# Fitting a nanobody to a putative sterol carrier protein

Target, a putative sterol carrier protein from Bacillota: MSARDELQELVEKMNANPQHIASEKDRIYQINLEESGPLQIVFKAGQVQVVEGAAPDAEVTLIMNEKNFSKMLKDKLNTTMAFMTGGLKVEGKMGLALKLQEIVKLYQ

Starting nanobody (VHH): QLQLVESGGGLVQAGGSMRLSCAASGTISGYEMGWHRQAPGKQRELVAKIFGVKTTYDDSVKGRFTISRDNTKNTVYLQMNSLKVEDTAVYYCAADELLDPDLDYWGQGTQVTVSS

The site on the target included helical residues Thr80, Phe83, Met84, Met94, Gly95, Leu96 and Lys99, loop residues Lys25, Glu59, Gly92 and Lys93, and strand residue Arg27. All structures here were modeled, and every outcome was a prediction drawn from them, not a measurement. Numbering is sequential along each chain and follows no antibody scheme.

All three of the nanobody's binding loops (CDRs) took part. In CDR1, Glu32 met target Met94. In CDR2, Lys49 hydrogen-bonded to the backbone of target Gly92, while Phe51 and Lys54 lay against target Phe83. CDR3 covered the stretch beginning at target Lys93, which formed a salt bridge with binder Asp104, and also reached target Lys25 and Arg27.

Each round mutated the incumbent, the best nanobody so far, and compared the variant with it.

## Round 1

Mutating aspartate 96 to leucine in CDR3 was strongly disfavored by the calculation. The aspartate had rested against target Lys93, whereas the variant could not be placed reliably. A branched hydrocarbon probably suited the surroundings of that lysine less well than a small polar group. The starting design remained the incumbent.

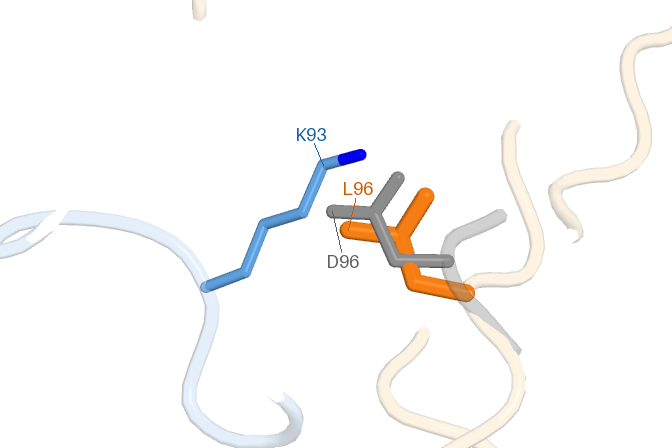
Aspartate 96 to leucine beside target Lys93, with the old side chain gray, the new one orange and the target blue. Throughout, dashed lines are the polar contacts of just the one model drawn; the text goes by what most predictions agree on, which may be fewer bonds.

## Round 2

With glutamate 32 to alanine in CDR1, predicted affinity was far lower. The glutamate had both touched target Met94 and hydrogen-bonded to its backbone. No dependable binding mode emerged, plausibly because a methyl group has neither the reach nor the oxygen atoms for that bond.

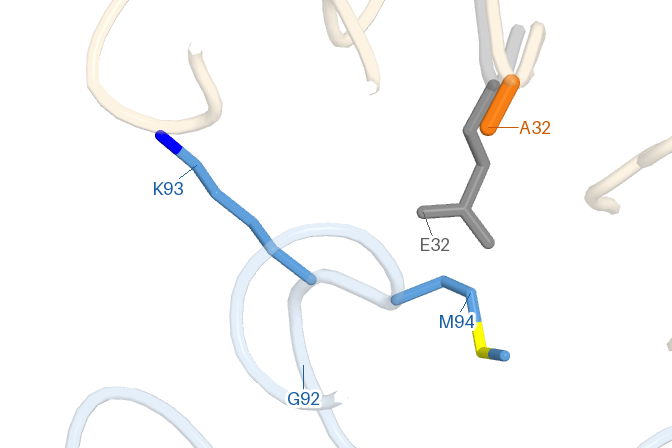
Glutamate 32 to alanine near target Gly92, Lys93 and Met94.

## Round 3

Lysine 54 to glutamate in CDR2, together with aspartate 96 to glutamate in CDR3, ranked far worse. The original residues had contacted target Phe83 and Lys93, respectively, and the new complex was too uncertain to interpret. The charge reversal, the longer acid or both could have been responsible.

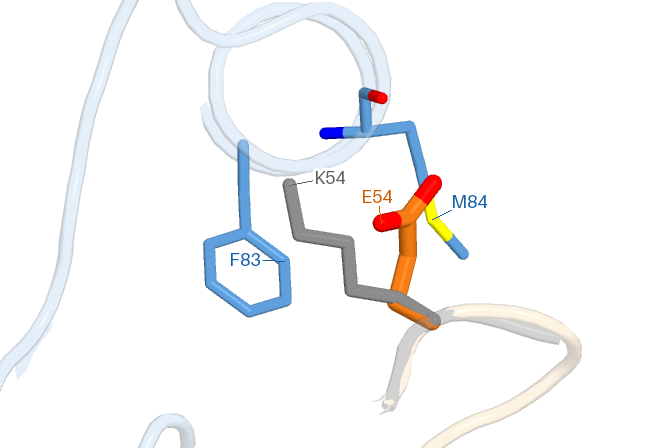
Lysine 54 to glutamate, overlaid on the earlier design's pose, with target Phe83 and Met84.

## Round 4

The calculation heavily disfavored aspartate 102 to asparagine in CDR3. The aspartate had formed salt bridges with target Lys25 and Arg27, despite lying near the like charge of target Glu59. Asparagine keeps the size but removes the charge, and the variant had no trustworthy placement. Attraction to the two basic residues apparently outweighed the repulsion.

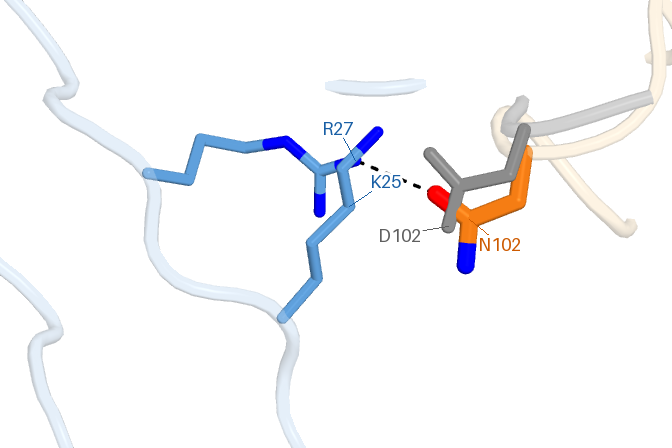
Aspartate 102 to asparagine beside target Lys25 and Arg27.

## Round 5

Changing lysine 54 to tryptophan in CDR2 was computed to be highly unfavorable. Lysine had leaned on target Phe83. An aromatic partner might seem natural there, but the model settled on no convincing complex. The rigid indole may have been too bulky for a space that accepted a slender, flexible chain.

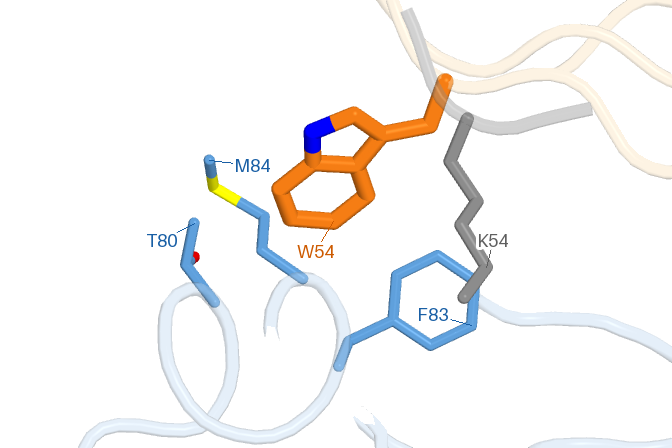
Lysine 54 to tryptophan near target Thr80, Phe83 and Met84.

## Round 6

Leucine 99 to lysine in CDR3 ranked better, and this variant became the incumbent. Neither side chain made a persistent contact with the target, so contacts did not explain the gain. Lysine generally tolerates solvent better than leucine, which might have influenced the loop's shape.

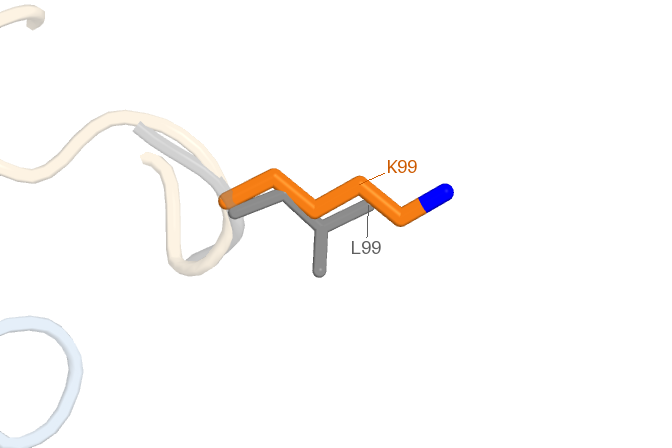
Leucine 99 to lysine, with no target residue near enough to draw.

## Round 7

Predicted affinity was higher after mutating threonine 55 to alanine in CDR2, and the mutation was carried forward alongside binder Lys99. Position 55 had no regular target partner before or after. Removing a beta-branched side chain can relax a loop, although nothing in the contacts established that here.

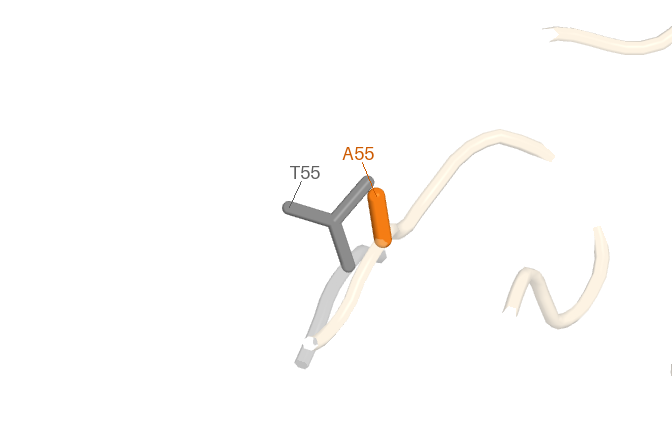
Threonine 55 to alanine, with no target residue in drawing range.

## Round 8

Combining alanine 55 to threonine with lysine 99 to threonine gave a variant that ranked far worse. Neither position engaged the target consistently in either form, leaving the loss unexplained by contacts. The first mutation undid round 7, but the share owed to the second was not isolated.

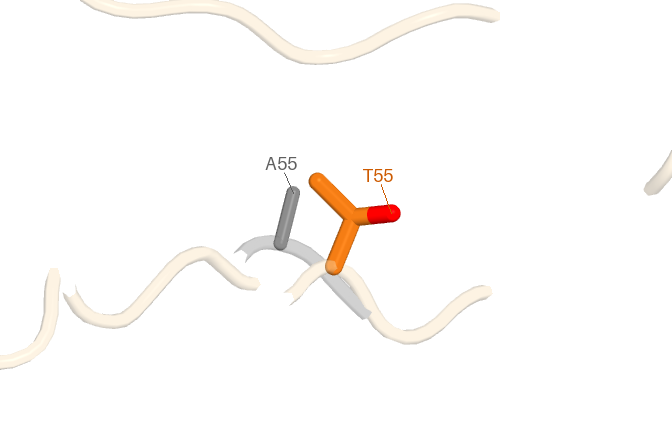
Alanine 55 to threonine, with no target residue close enough to show.

## Round 9

Phenylalanine 51 to isoleucine in CDR2 was disfavored by the calculation. The ring had spanned target Thr80, Phe83, Met84 and Met94, whereas isoleucine reached only Phe83 and Met94. Binder Glu32 also lost its packing against target Met94. This largely nonpolar patch seemed to call for a broad side chain as well as a hydrophobic one.

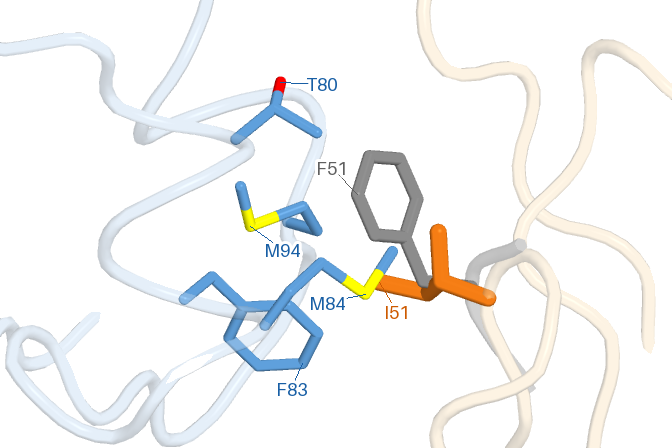
Phenylalanine 51 to isoleucine among target Thr80, Phe83, Met84 and Met94.

## Round 10

Glutamate 32 to leucine and proline 101 to arginine, made together, lowered predicted affinity sharply. Binder Glu32 had bonded to the backbone of target Met94. Binder Pro101, in CDR3, had nestled against target Gly95, Leu96 and Lys99, with a backbone hydrogen bond to target Lys93. The variant's position was unresolved. Leucine lacks a polar tip and arginine lacks proline's rigid ring, so either could have contributed.

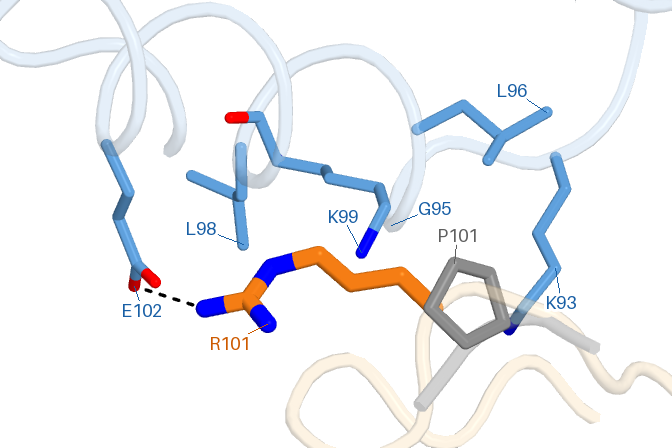
Proline 101 to arginine with target Lys93, Gly95, Leu96, Leu98, Lys99 and Glu102.

## Round 11

The pairing of phenylalanine 51 to threonine with leucine 98 to alanine was computed to be very unfavorable. Binder Phe51 and binder Leu98, in CDR3, had both pressed on target Met94, and the leucine also touched the target's own Leu98. No reliable complex was obtained. Shrinking both side chains probably removed too much hydrophobic surface, though their separate costs were unknown.

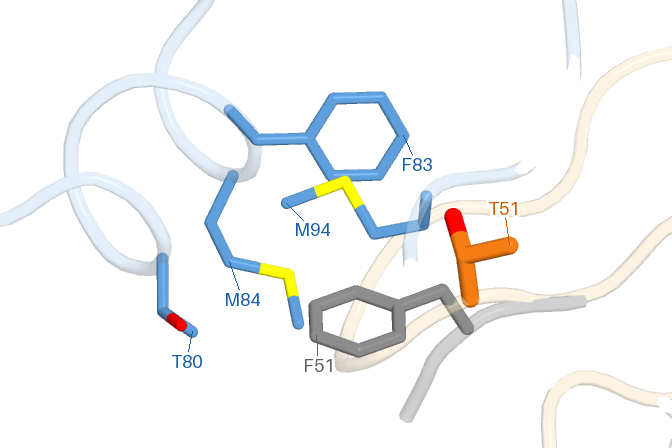
Phenylalanine 51 to threonine, overlaid on the earlier design's pose, with target Thr80, Phe83, Met84 and Met94.

## Round 12

The calculation favored glycine 52 to methionine in CDR2 combined with leucine 103 to lysine in CDR3, and both entered the incumbent. Glycine had grazed target Met84, while methionine brushed target Thr80. Position 103 had no lasting target contact either way, and binder Phe51 ceased to touch target Met84. These shifts did not account for the gain, and neither mutation could be credited alone.

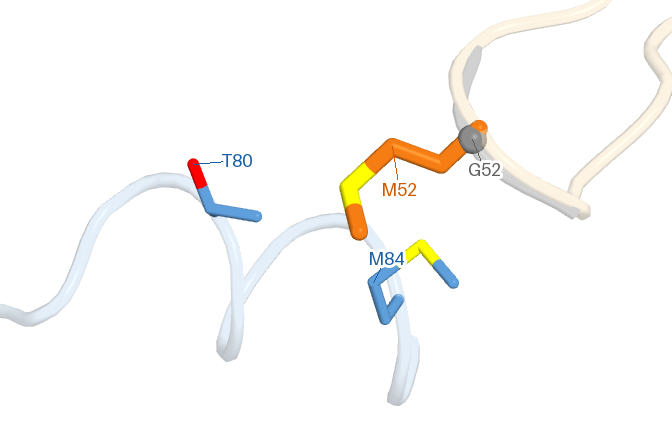
Glycine 52 to methionine near target Thr80 and Met84.

## Round 13

A variant carrying phenylalanine 51 to isoleucine and aspartate 96 to glutamate ranked far worse. Isoleucine retained target Phe83 and Met94 but lost Thr80, while glutamate still lay against target Lys93. The drop exceeded that for isoleucine alone in round 9, suggesting a cost for the longer acid, although the incumbent had changed in between.

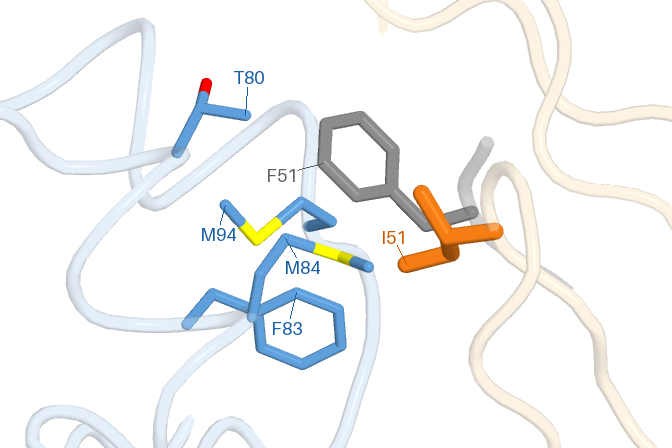
Phenylalanine 51 to isoleucine facing target Thr80, Phe83, Met84 and Met94.

## Round 14

Predicted affinity was much lower with aspartate 102 to leucine. The salt bridges to target Lys25 and Arg27 gave way to glancing contacts. Because the polar amide of round 4 had also fared poorly, negative charge was the likeliest requirement at this position.

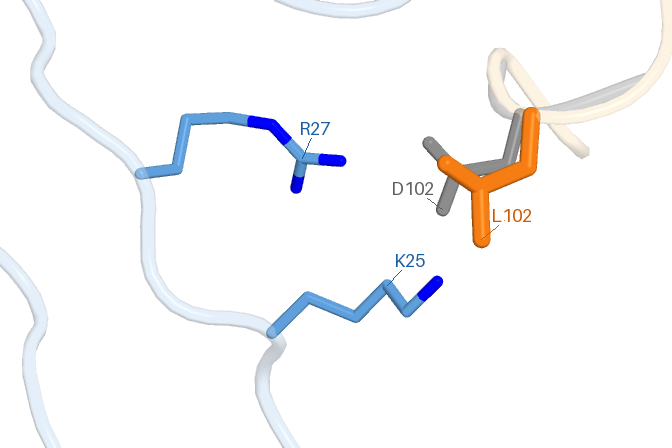
Aspartate 102 to leucine beside target Lys25 and Arg27.

## Round 15

Together, phenylalanine 51 to threonine and proline 101 to isoleucine were strongly disfavored by the calculation. Phenylalanine had covered target Thr80, Phe83 and Met94, and proline had fitted against target Gly95, Leu96 and Lys99. The variant could not be positioned with confidence, perhaps because two packing regions were disturbed at once.

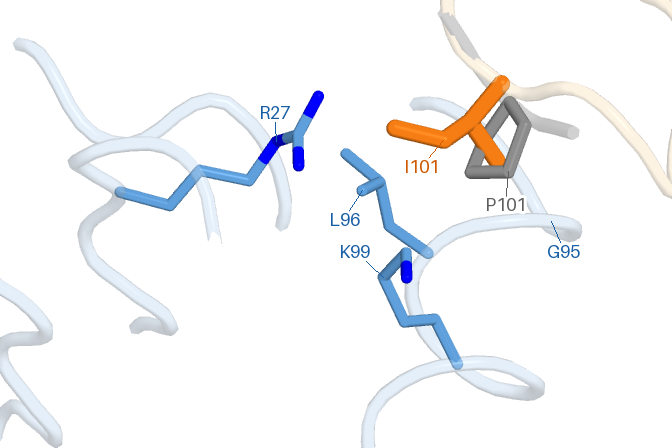
Proline 101 to isoleucine near target Arg27, Gly95, Leu96 and Lys99.

## Round 16

Mutating methionine 52 to glycine and lysine 99 to arginine was computed to be unfavorable. The methionine's light touch on target Thr80 disappeared, and binder position 99 still lacked a steady partner. Binder Lys49 also lost its hydrogen bond to the backbone of target Gly92. That hinted at a shift in CDR2, which could not be assigned to either mutation.

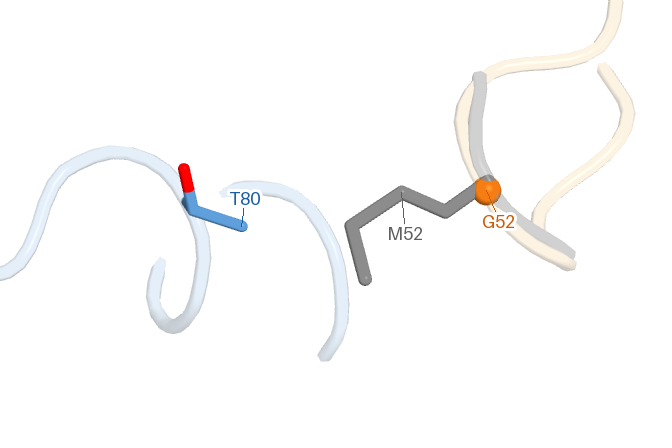
Methionine 52 to glycine beside target Thr80.

## Round 17

Proline 101 to tryptophan ranked far worse. Tryptophan still met target Leu96 and Lys99, but the contact with target Gly95 and the backbone hydrogen bond to target Lys93 were gone. Binder Asp102 no longer sat near target Glu59, yet any relief of repulsion did not compensate. Glycine leaves a helix surface open to close approach, which compact proline probably exploited better than a large indole.

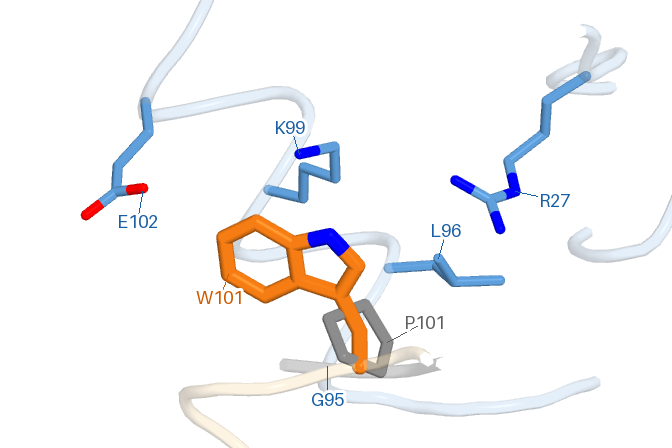
Proline 101 to tryptophan with target Arg27, Gly95, Leu96, Lys99 and Glu102.

## Round 18

With lysine 54 to methionine, predicted affinity was lower. In this incumbent, the lysine lay along target Phe83 and Met84 and hydrogen-bonded to the Phe83 backbone. Methionine preserved the packing but not the bond, and binder Phe51 lost touch with target Thr80. Lysine's amino group therefore seemed to add something beyond its hydrocarbon stem.

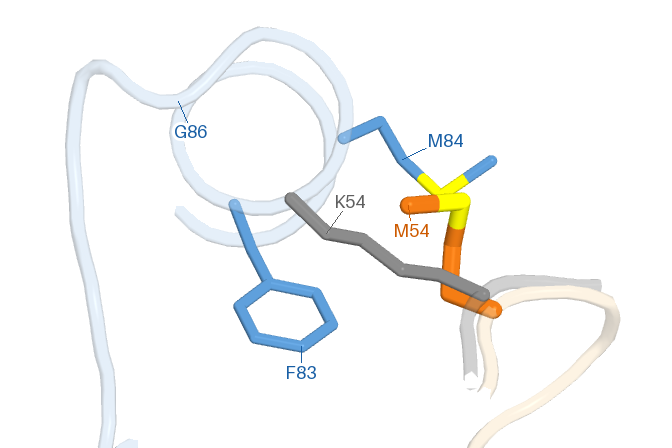
Lysine 54 to methionine near target Phe83, Met84 and Gly86.

## Round 19

Aspartate 96 to asparagine left the ranking essentially unchanged, and the incumbent kept its aspartate. Both side chains rested against target Lys93. Read alongside the leucine and glutamate variants, this suggested that small size and polarity mattered more here than charge, in contrast to position 102.

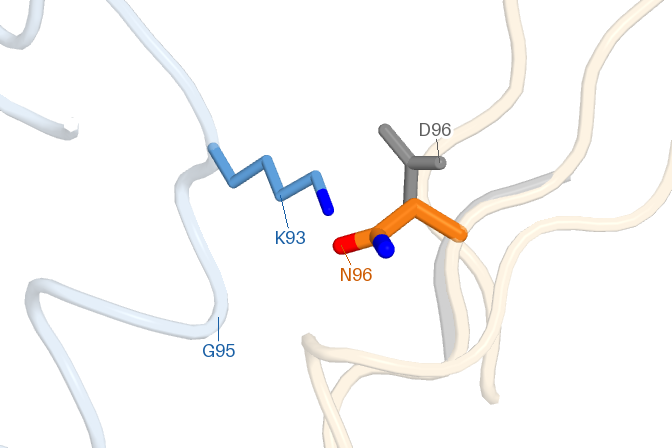
Aspartate 96 to asparagine beside target Lys93 and Gly95.

## The final design

The best design was the incumbent from round 12, which ranked far better than the start. It carried glycine 52 to methionine, threonine 55 to alanine, leucine 99 to lysine and leucine 103 to lysine, and its interface was predicted with confidence.

Final nanobody: QLQLVESGGGLVQAGGSMRLSCAASGTISGYEMGWHRQAPGKQRELVAKIFMVKATYDDSVKGRFTISRDNTKNTVYLQMNSLKVEDTAVYYCAADELKDPDKDYWGQGTQVTVSS

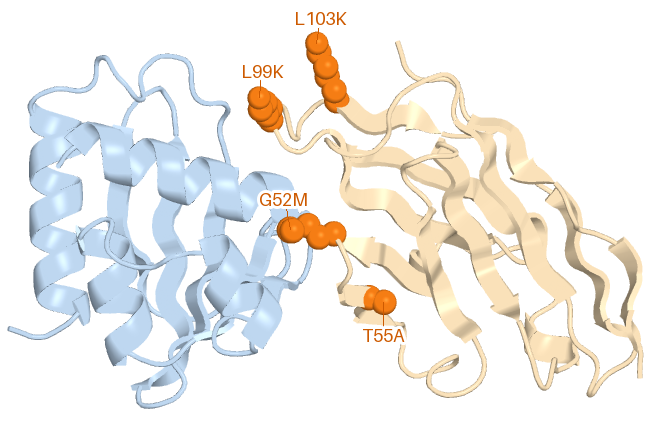
The final complex, with the target pale blue, the binder pale orange and side chains that differ from the start as orange spheres.

## What this target wants from a binder

The predictions favored a hydrophobic center, with a broad aromatic ring at binder position 51 against target Thr80, Phe83 and Met94, and a compact proline at 101 against target Gly95, Leu96 and Lys99. Around it, they favored a negative charge at 102 for target Lys25 and Arg27, and a short polar residue at 96 beside target Lys93. Glutamate at 32 and lysine at 54 were preferred, probably because each combined packing with a hydrogen bond to the target backbone. Binder Lys49, Leu98 and Asp104 also made contacts but were never tested individually.

The changes to avoid, according to the calculation, were smaller side chains at 32 or 51, tryptophan at 54 or 101, methionine at 54, leucine at 96 and neutral residues at 102. Every predicted gain came from loop positions with little or no target contact, while the residues carrying the interface stayed unmutated.